Target, a HEPN domain-containing protein: MIKEFQYYINNNLVRKGSPDKIEAEALIKKAEGRIKFSIKTREINENTAPYIFEDIYECLREASQSLMSLKGYKPYSHEVIISFFKKFCNFEEQDVDTFNRYRILRNKTIYRGERVSSEKCKEALNFLVIFLPKIKKEFILQI

Starting design, a 65-residue minibinder: NQVEKNEKQLKVLEEIISDLSEIIKKTKDEEIIGTAAEFLEYIQDLYDEVEEEKKEAEKREKGEQ

The predicted pose of the binder on its target:
Amino acid sequence: MIKEFQYYINNNLVRKGSPDKIEAEALIKKAEGRIKFSIKTREINENTAPYIFEDIYECLREASQSLMSLKGYKPYSHEVIISFFKKFCNFEEQDVDTFNRYRILRNKTIYRGERVSSEKCKEALNFLVIFLPKIKKEFILQI
Amino acid sequence: NQVEKNEKQLKVLEEIISDLSEIIKKTKDEEIIGTAAEFLEYIQDLYDEVEEEKKEAEKREKGEQ
């Protein structure tokens, strides 16, 4: 269950420092690089889907973490990003919940060896196409 | 039974969550904090999953409700 943002601060799961625009811009560029050099360069099939899904998730995570860097927050876990979205951003609840389900899936691939099907990977790609521009729009509004 | 199994699982997970949370609060090593925090995140997700499983098992014991 995602906690309110202050919980993560109080429990040392996120750190507040100075706003870091250089880091924020680097994270956005890294996320864009994943699209150009990894995600768009490979066909999604049952063999590639687990690896393409990882890059899709990391693309979204890096873009999302860039917003936190603009406010000086450094998260130690990915669920903090969900709480940050709810406190500081105006994303639709459906989009935030969808990203959170991909966070949970990503952790299952690590800790349980859950495989990502080509269909699930294609769904994640469709979500990336929809949600990444919304993150980038928020980035522009905050700089 | 399933409800009792889930209750035992939740008790163990609560102990793990408590221990990891204390480690994260006490340590100053950012690499250890990061690793422990990612593991804690998964354990909390697992706790939520077991809690939901228990809820479903309780419904089956009461019938279709």

The starting design met the target mainly through helix 2. At its center, binder E41 lay against target S77, H78 and E79 and reached R103 and N107. To one side, helix 2 touched target L13, R15 and Y76, while helix 1 met N11, N12 and L13. Elsewhere, helix 2 contacted target Y111, R112 and M1. All structures and binding effects described here were computed, and none was measured. Each variant was made from, and compared with, the working design, meaning the best one up to that point. Substitutions always refer to the binder.

## Variant 1: E30R

E30R reversed the charge of a helix 2 residue that formed a salt bridge with target R15. The prediction was essentially unchanged, and the starting design was kept. R30 packed against target R15 and Y76, although it placed a positive charge beside R15. Either the packing offset the repulsion or the original salt bridge contributed little.

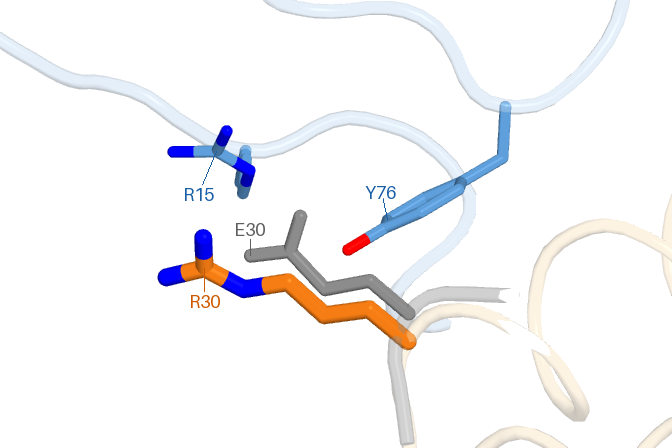
E30R is shown near target R15 and Y76, with the old side chain in gray, the new one in orange and target residues in blue. Throughout, dashed lines are the polar contacts of just the one model drawn; only those that persist from model to model count as bonds in the text.

## Variant 2: E38Q/D45Q

These substitutions neutralized two acids on helix 2. E38 had only grazed target Y76, H78 and Y111, while D45 paired with target R103 but sat near the like-charged E79. The variant scored level with the working design and was not adopted. Q38 remained peripheral. Q45 packed against target I104 and hydrogen-bonded to its backbone and to N107, which, with the relief of repulsion, may have compensated for the lost salt bridge.

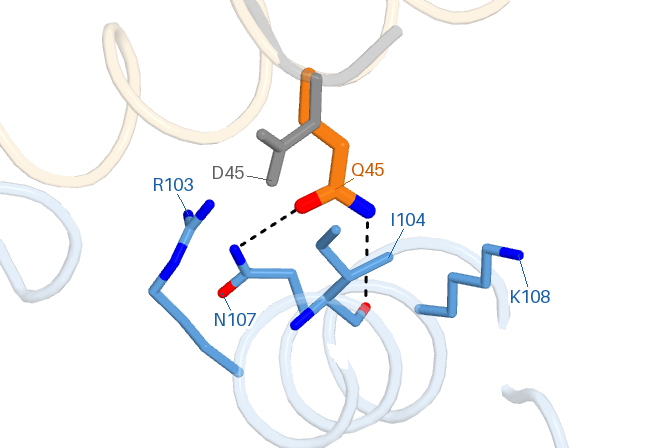
D45Q is shown with target R103, I104, N107 and K108.

## Variant 3: I33V/E49Q

In helix 2, I33 rested on target Y76 and E49 formed a salt bridge with target R112. With I33V/E49Q, the predicted effect was negative. V33 still touched Y76, and Q49 held R112 through a neutral hydrogen bond. Reduced packing or weaker electrostatic attraction could have been responsible.

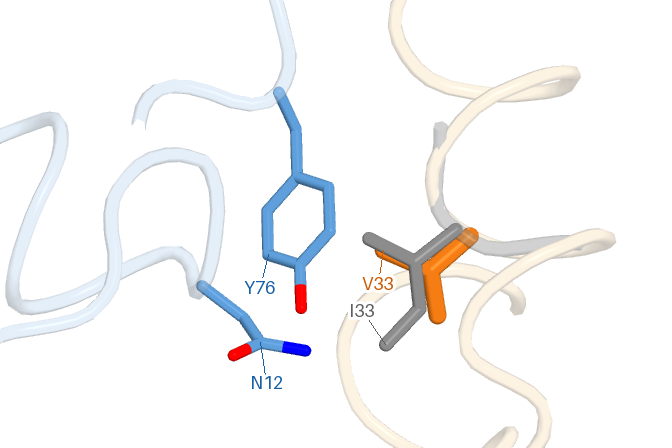
I33V is shown with target N12 and Y76.

## Variant 4: Y42V/E49Q

E49Q was next combined with Y42V, which removed a helix 2 ring that lay against target Y111 and R112 and hydrogen-bonded to the latter. The pair underperformed badly in silico. V42 touched only Y111, and Q49 merely packed against R112. Binder F39 and L40 also lost their packing with target Y111 and L13. Giving up both polar links to R112 may have loosened the helix, despite a new salt bridge from binder E53 to that arginine.

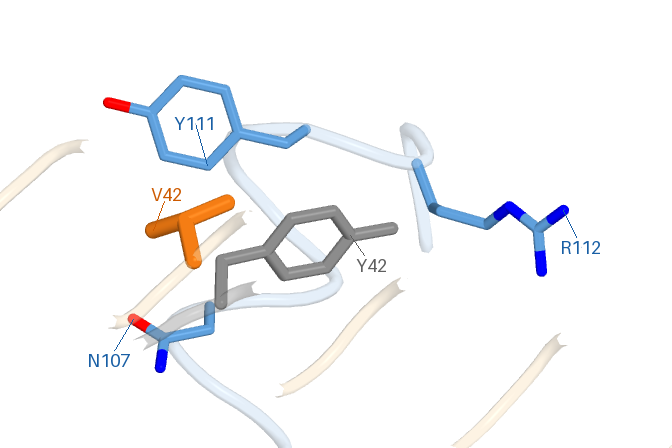
Y42V is shown with target N107, Y111 and R112.

## Variant 5: L40V/E41F

L40V/E41F altered the middle of helix 2. L40 packed against target L13, while E41 hydrogen-bonded to target N107 and the backbone of H78 and E79, and formed a salt bridge with R103. The variant scored far below the working design. No reliable binding mode emerged. Phenylalanine cannot make those polar interactions, a plausible cause, although the shorter V40 may have contributed.

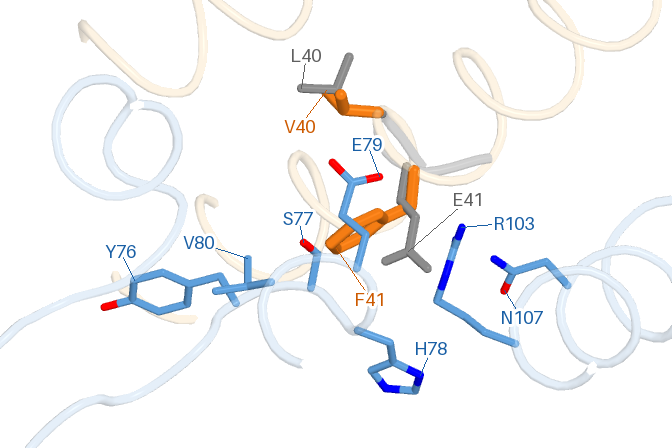
E41F and L40V are overlaid on the earlier design's pose, with target Y76, S77, H78, E79, R103 and N107 among the residues drawn.

## Variant 6: L40P

L40P changed only the leucine that contacted target L13. It came out far behind in the prediction. P40 made no consistent contact, and helix 1 lost the I24 packing with target N12 and L13 and the K25 hydrogen bond to N11. Proline lacks the amide hydrogen needed within a helix, so distortion probably added to the loss of hydrophobic contact.

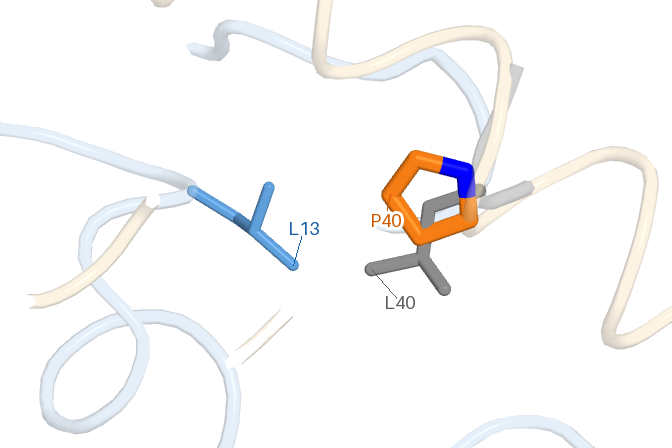
L40P is shown with target L13.

## Variant 7: F39N/L46D

F39N/L46D made two hydrophobic helix 2 residues polar. F39 had packed against target Y111, and L46 had only brushed R112. The predicted effect was strongly negative, and the binder could not be placed with confidence. Since L46 contributed little directly, these residues may also have supported the binder's own fold.

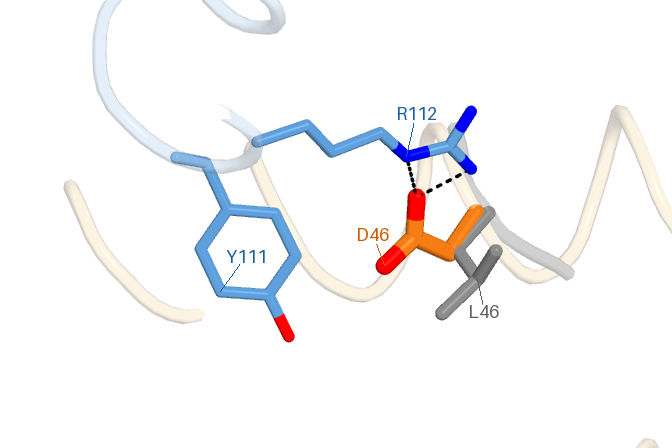
L46D is shown with target Y111 and R112.

## Variant 8: K25L/Y42V

K25L replaced a helix 1 lysine that packed against and hydrogen-bonded to target N11, while Y42V again removed the ring beside target Y111 and R112. The variant performed about as well as the working design in silico and was not retained. L25 still touched N11, V42 packed against target N107 and Y111, and binder E49 gained a salt bridge with target K108. The contrast with variant 4 suggested that valine was tolerable while E49 stayed charged, although compensation by L25 was also possible.

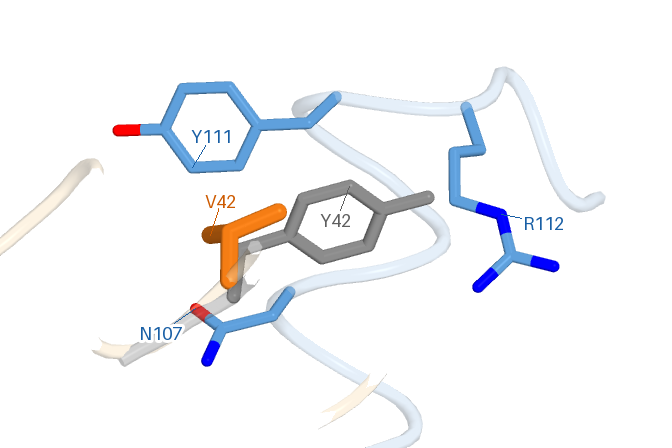
Y42V is shown alongside target N107, Y111 and R112.

## Variant 9: G34L/E41D

G34L added a side chain where helix 2 scarcely reached target Y76, and E41D shortened the acid that engaged target H78, E79, R103 and N107. The variant outperformed the starting design in silico and became the working design. L34 packed against Y76, and D41 preserved the glutamate's hydrogen bonds and salt bridge. Binder E30 gained a hydrogen bond to Y76, while A37 and Y42 gained packing with target S77 and N107. The leucine may have filled a gap and the shorter acid let the helix sit closer, but their contributions were not separated.

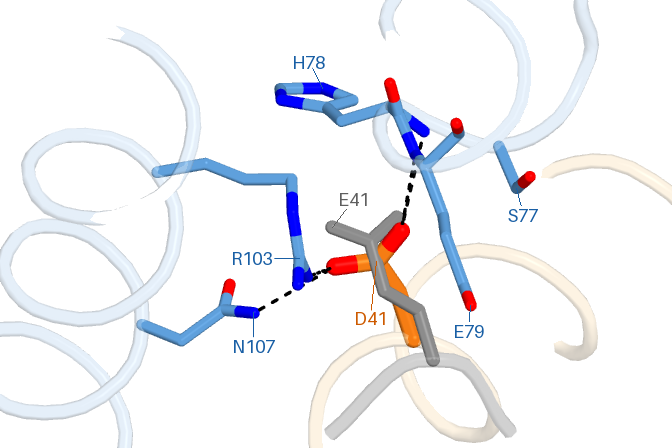
E41D is shown with target S77, H78, E79, R103 and N107.

## Variant 10: S21H/I33K

S21 on helix 1 had no persistent target contact, and I33 on helix 2 lay against target Y76. S21H/I33K came out ahead in the prediction, and both substitutions were carried forward. H21 hydrogen-bonded to target Y7 and packed against N11, while K33 kept the Y76 contact, presumably through its aliphatic stem. Binder K25 lost its hold on N11, and I24 its backbone hydrogen bond to target N12. The histidine's longer reach was a possible, though not isolated, source of the gain.

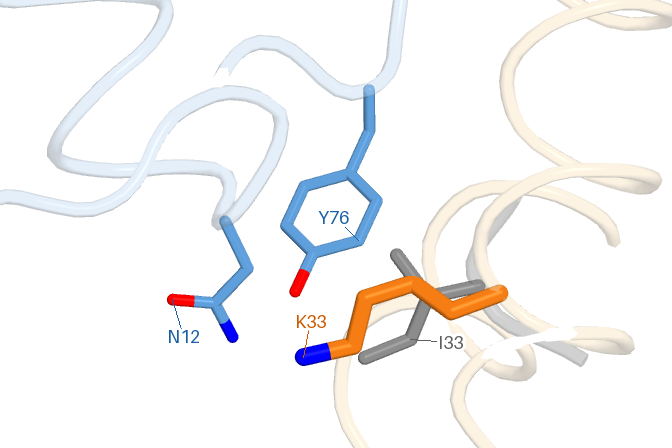
I33K is shown with target N12 and Y76.

## Variant 11: Y42L/Q44R

Y42 now packed against target N107 and Y111 and hydrogen-bonded to R112, whereas Q44, also on helix 2, made only glancing contact with target K3 and E79. Y42L/Q44R scored below the working design. L42 packed against target N107 and I110 instead, and binder F39 lost contact with Y111. R44 paired with E79 and bonded to the backbone of target M1, but approached the positive K3. That repulsion or the missing tyrosine may have outweighed the new interactions.

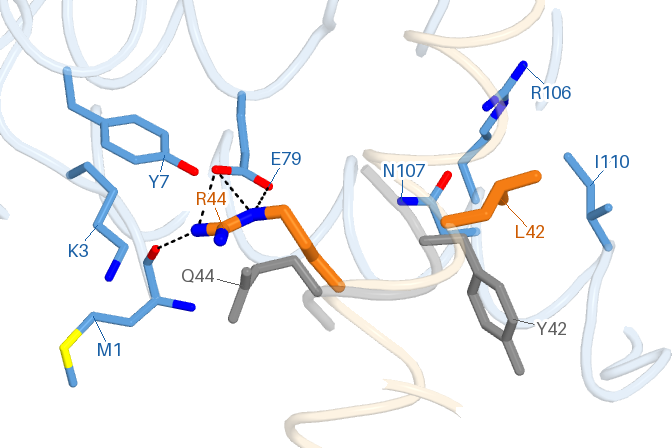
Y42L and Q44R are shown with target M1, K3, Y7, E79, R106, N107 and I110.

## Variant 12: Y42S

Y42S alone truncated the tyrosine that contacted target N107, Y111 and R112. Its predicted effect was negative. S42 still touched N107 and Y111 but made no hydrogen bond to R112. Because valine had also lacked that bond in the neutral variant 8, the smaller packing surface of serine probably mattered as well.

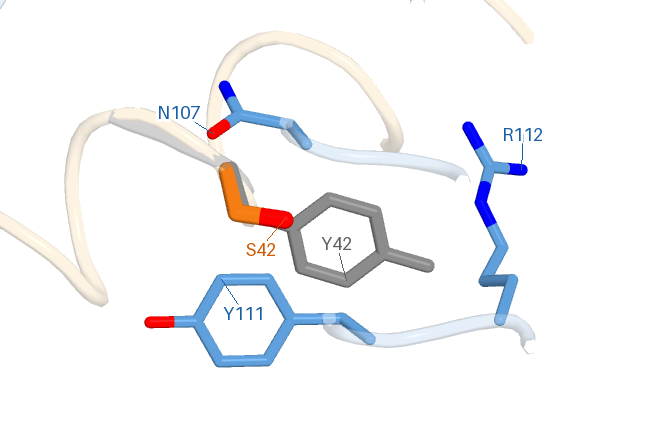
Y42S is shown with target N107, Y111 and R112.

## Variant 13: I24N/D41V

I24N placed a polar group where helix 1 packed against target N12 and L13, and D41V removed the carboxylate bound to target H78, E79, R103 and N107. This variant fell far behind in the prediction. It had no dependable docked arrangement. As in variant 5, a nonpolar residue at position 41 could not satisfy the polar site, though I24N may also have weakened packing.

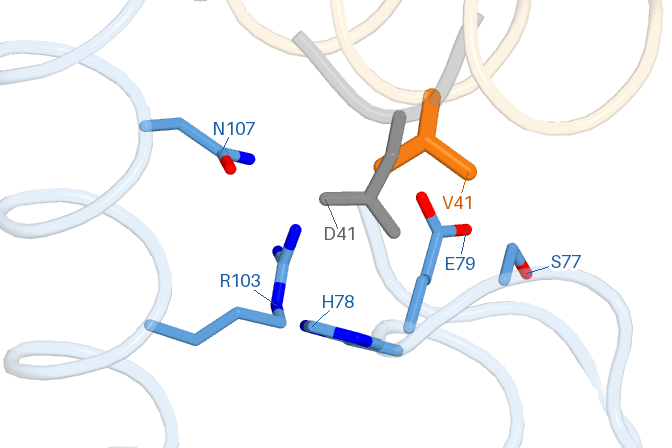
D41V is shown with target S77, H78, E79, R103 and N107.

## Variant 14: E38D

E38D shortened a helix 2 acid that only skimmed target Y76, H78 and Y111. The predicted effect was positive, and the variant became the working design. D38 formed a salt bridge with target R106 and a hydrogen bond to Y111, and the backbone of binder F39 also bonded to Y111. The shorter side chain apparently positioned its carboxylate better, which would explain why neutralizing the poorly engaged glutamate in variant 2 had shown no evident cost.

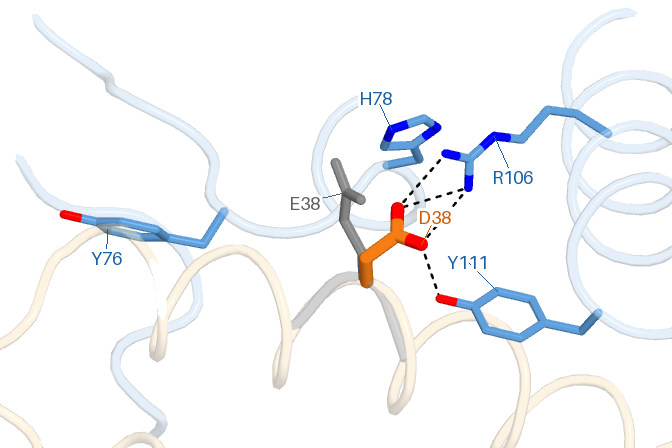
E38D is shown with target Y76, H78, R106 and Y111.

## Variant 15: H21N/L46D

H21N replaced the histidine that contacted target Y7 and N11, and L46D charged a position at the fringe of target R112. The variant underperformed by a wide margin in silico. The binder adopted a different pose, in which N21 had no stable contact and D46 paired with target K136 near the like-charged target E32. Both variants containing L46D had fared very poorly, hinting at a structural role for the leucine, but neither tested it alone.

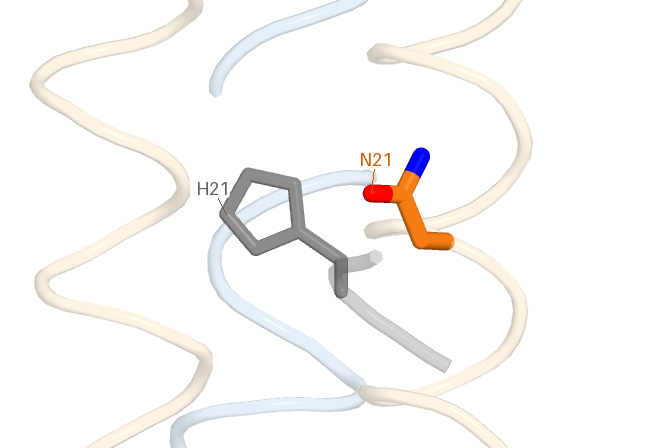
H21N is shown with the old binder overlaid on the new pose and no target residue near enough to draw.

## Variant 16: L34S/D41E

L34S shrank the side chain resting on target Y76, and D41E restored the longer acid at the site formed by target H78, E79, R103 and N107. The pair scored well below the working design. S34 hardly reached Y76, and binder A37 lost its packing with target S77. E41 retained the polar interactions of aspartate, so the loss more likely reflected poorer fit. This mirrored variant 9, again without separating the two positions.

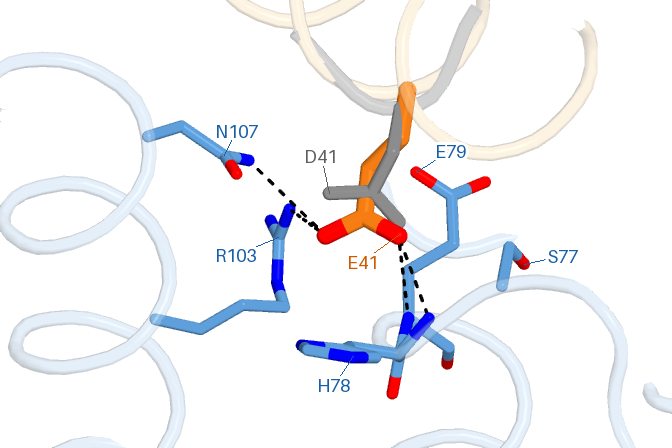
D41E is shown with target S77, H78, E79, R103 and N107.

## Variant 17: D48N

D48N neutralized a helix 2 residue that hydrogen-bonded to the backbone of target M1. The predicted effect was negligible, and D48 was kept. N48 made only marginal contact with M1, suggesting that this bond to the probably mobile chain end contributed little.

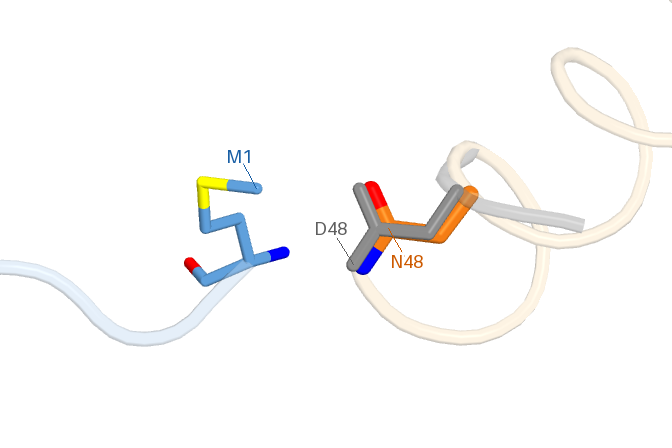
D48N is shown with target M1.

## Variant 18: K25L/E30Y

By this stage K25 only grazed target N12, while E30 packed against and hydrogen-bonded to target Y76. K25L/E30Y came out behind in the prediction. L25 packed against target N11 and N12, but Y30 touched Y76 without the hydrogen bond, and binder A37 lost contact with target S77. The bulky ring may have disturbed the seating of helix 2, although K25L could not be excluded as a cause.

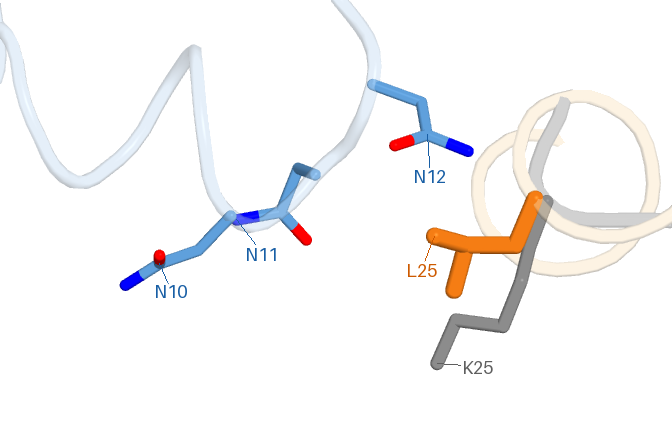
K25L is shown with target N10, N11 and N12.

## Variant 19: L40M/D41T

L40M varied the hydrophobic contact with target L13, and D41T replaced the acid linked to target H78, E79, R103 and N107. The predicted effect was large and negative. M40 still packed against L13, whereas T41 only touched E79, without the hydrogen bonds or salt bridge. Loss of the carboxylate was therefore the likelier cause.

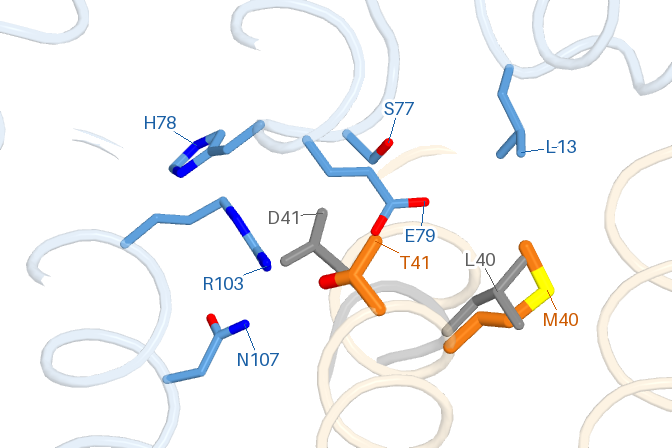
D41T and L40M are shown with target L13, S77, H78, E79, R103 and N107.

## Final design and target preferences

The best design overall was variant 14, carrying S21H/I33K/G34L/E38D/E41D: NQVEKNEKQLKVLEEIISDLHEIIKKTKDEEIKLTAADFLDYIQDLYDEVEEEKKEAEKREKGEQ

It scored far above the starting design, and its interface was predicted with confidence.

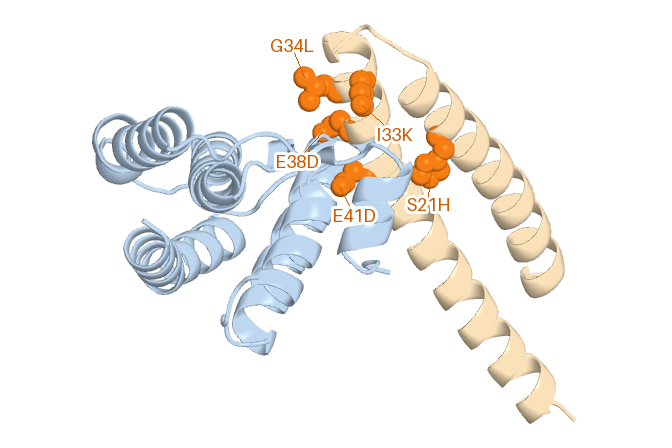
The whole final complex is shown with the target in pale blue, the binder in pale orange and side chains that differ from the start as orange spheres.

The predictions favored a helix anchored by a carboxylate at binder position 41, bonded to target R103, N107 and the backbone of H78 and E79. Aspartate there did best in combination with leucine at position 34 against target Y76. A second aspartate, at position 38, engaged target R106 and Y111 and was the only improvement traced to a single substitution.

Around these anchors, the models favored hydrophobic I24 and L40 against target L13, and F39 against Y111. They also supported tyrosine at position 42 and an acid at position 49 facing target R112, and H21 beside target Y7 and N11 together with K33 against Y76. Charge at positions 45 and 48 appeared less important, as did charge at position 30 in the starting design.

The predictions argued against uncharged residues at position 41, proline at 40, serine at 42, aspartate at 46, and removing both polar links to target R112 at once. Of these, only the proline and serine were tested singly.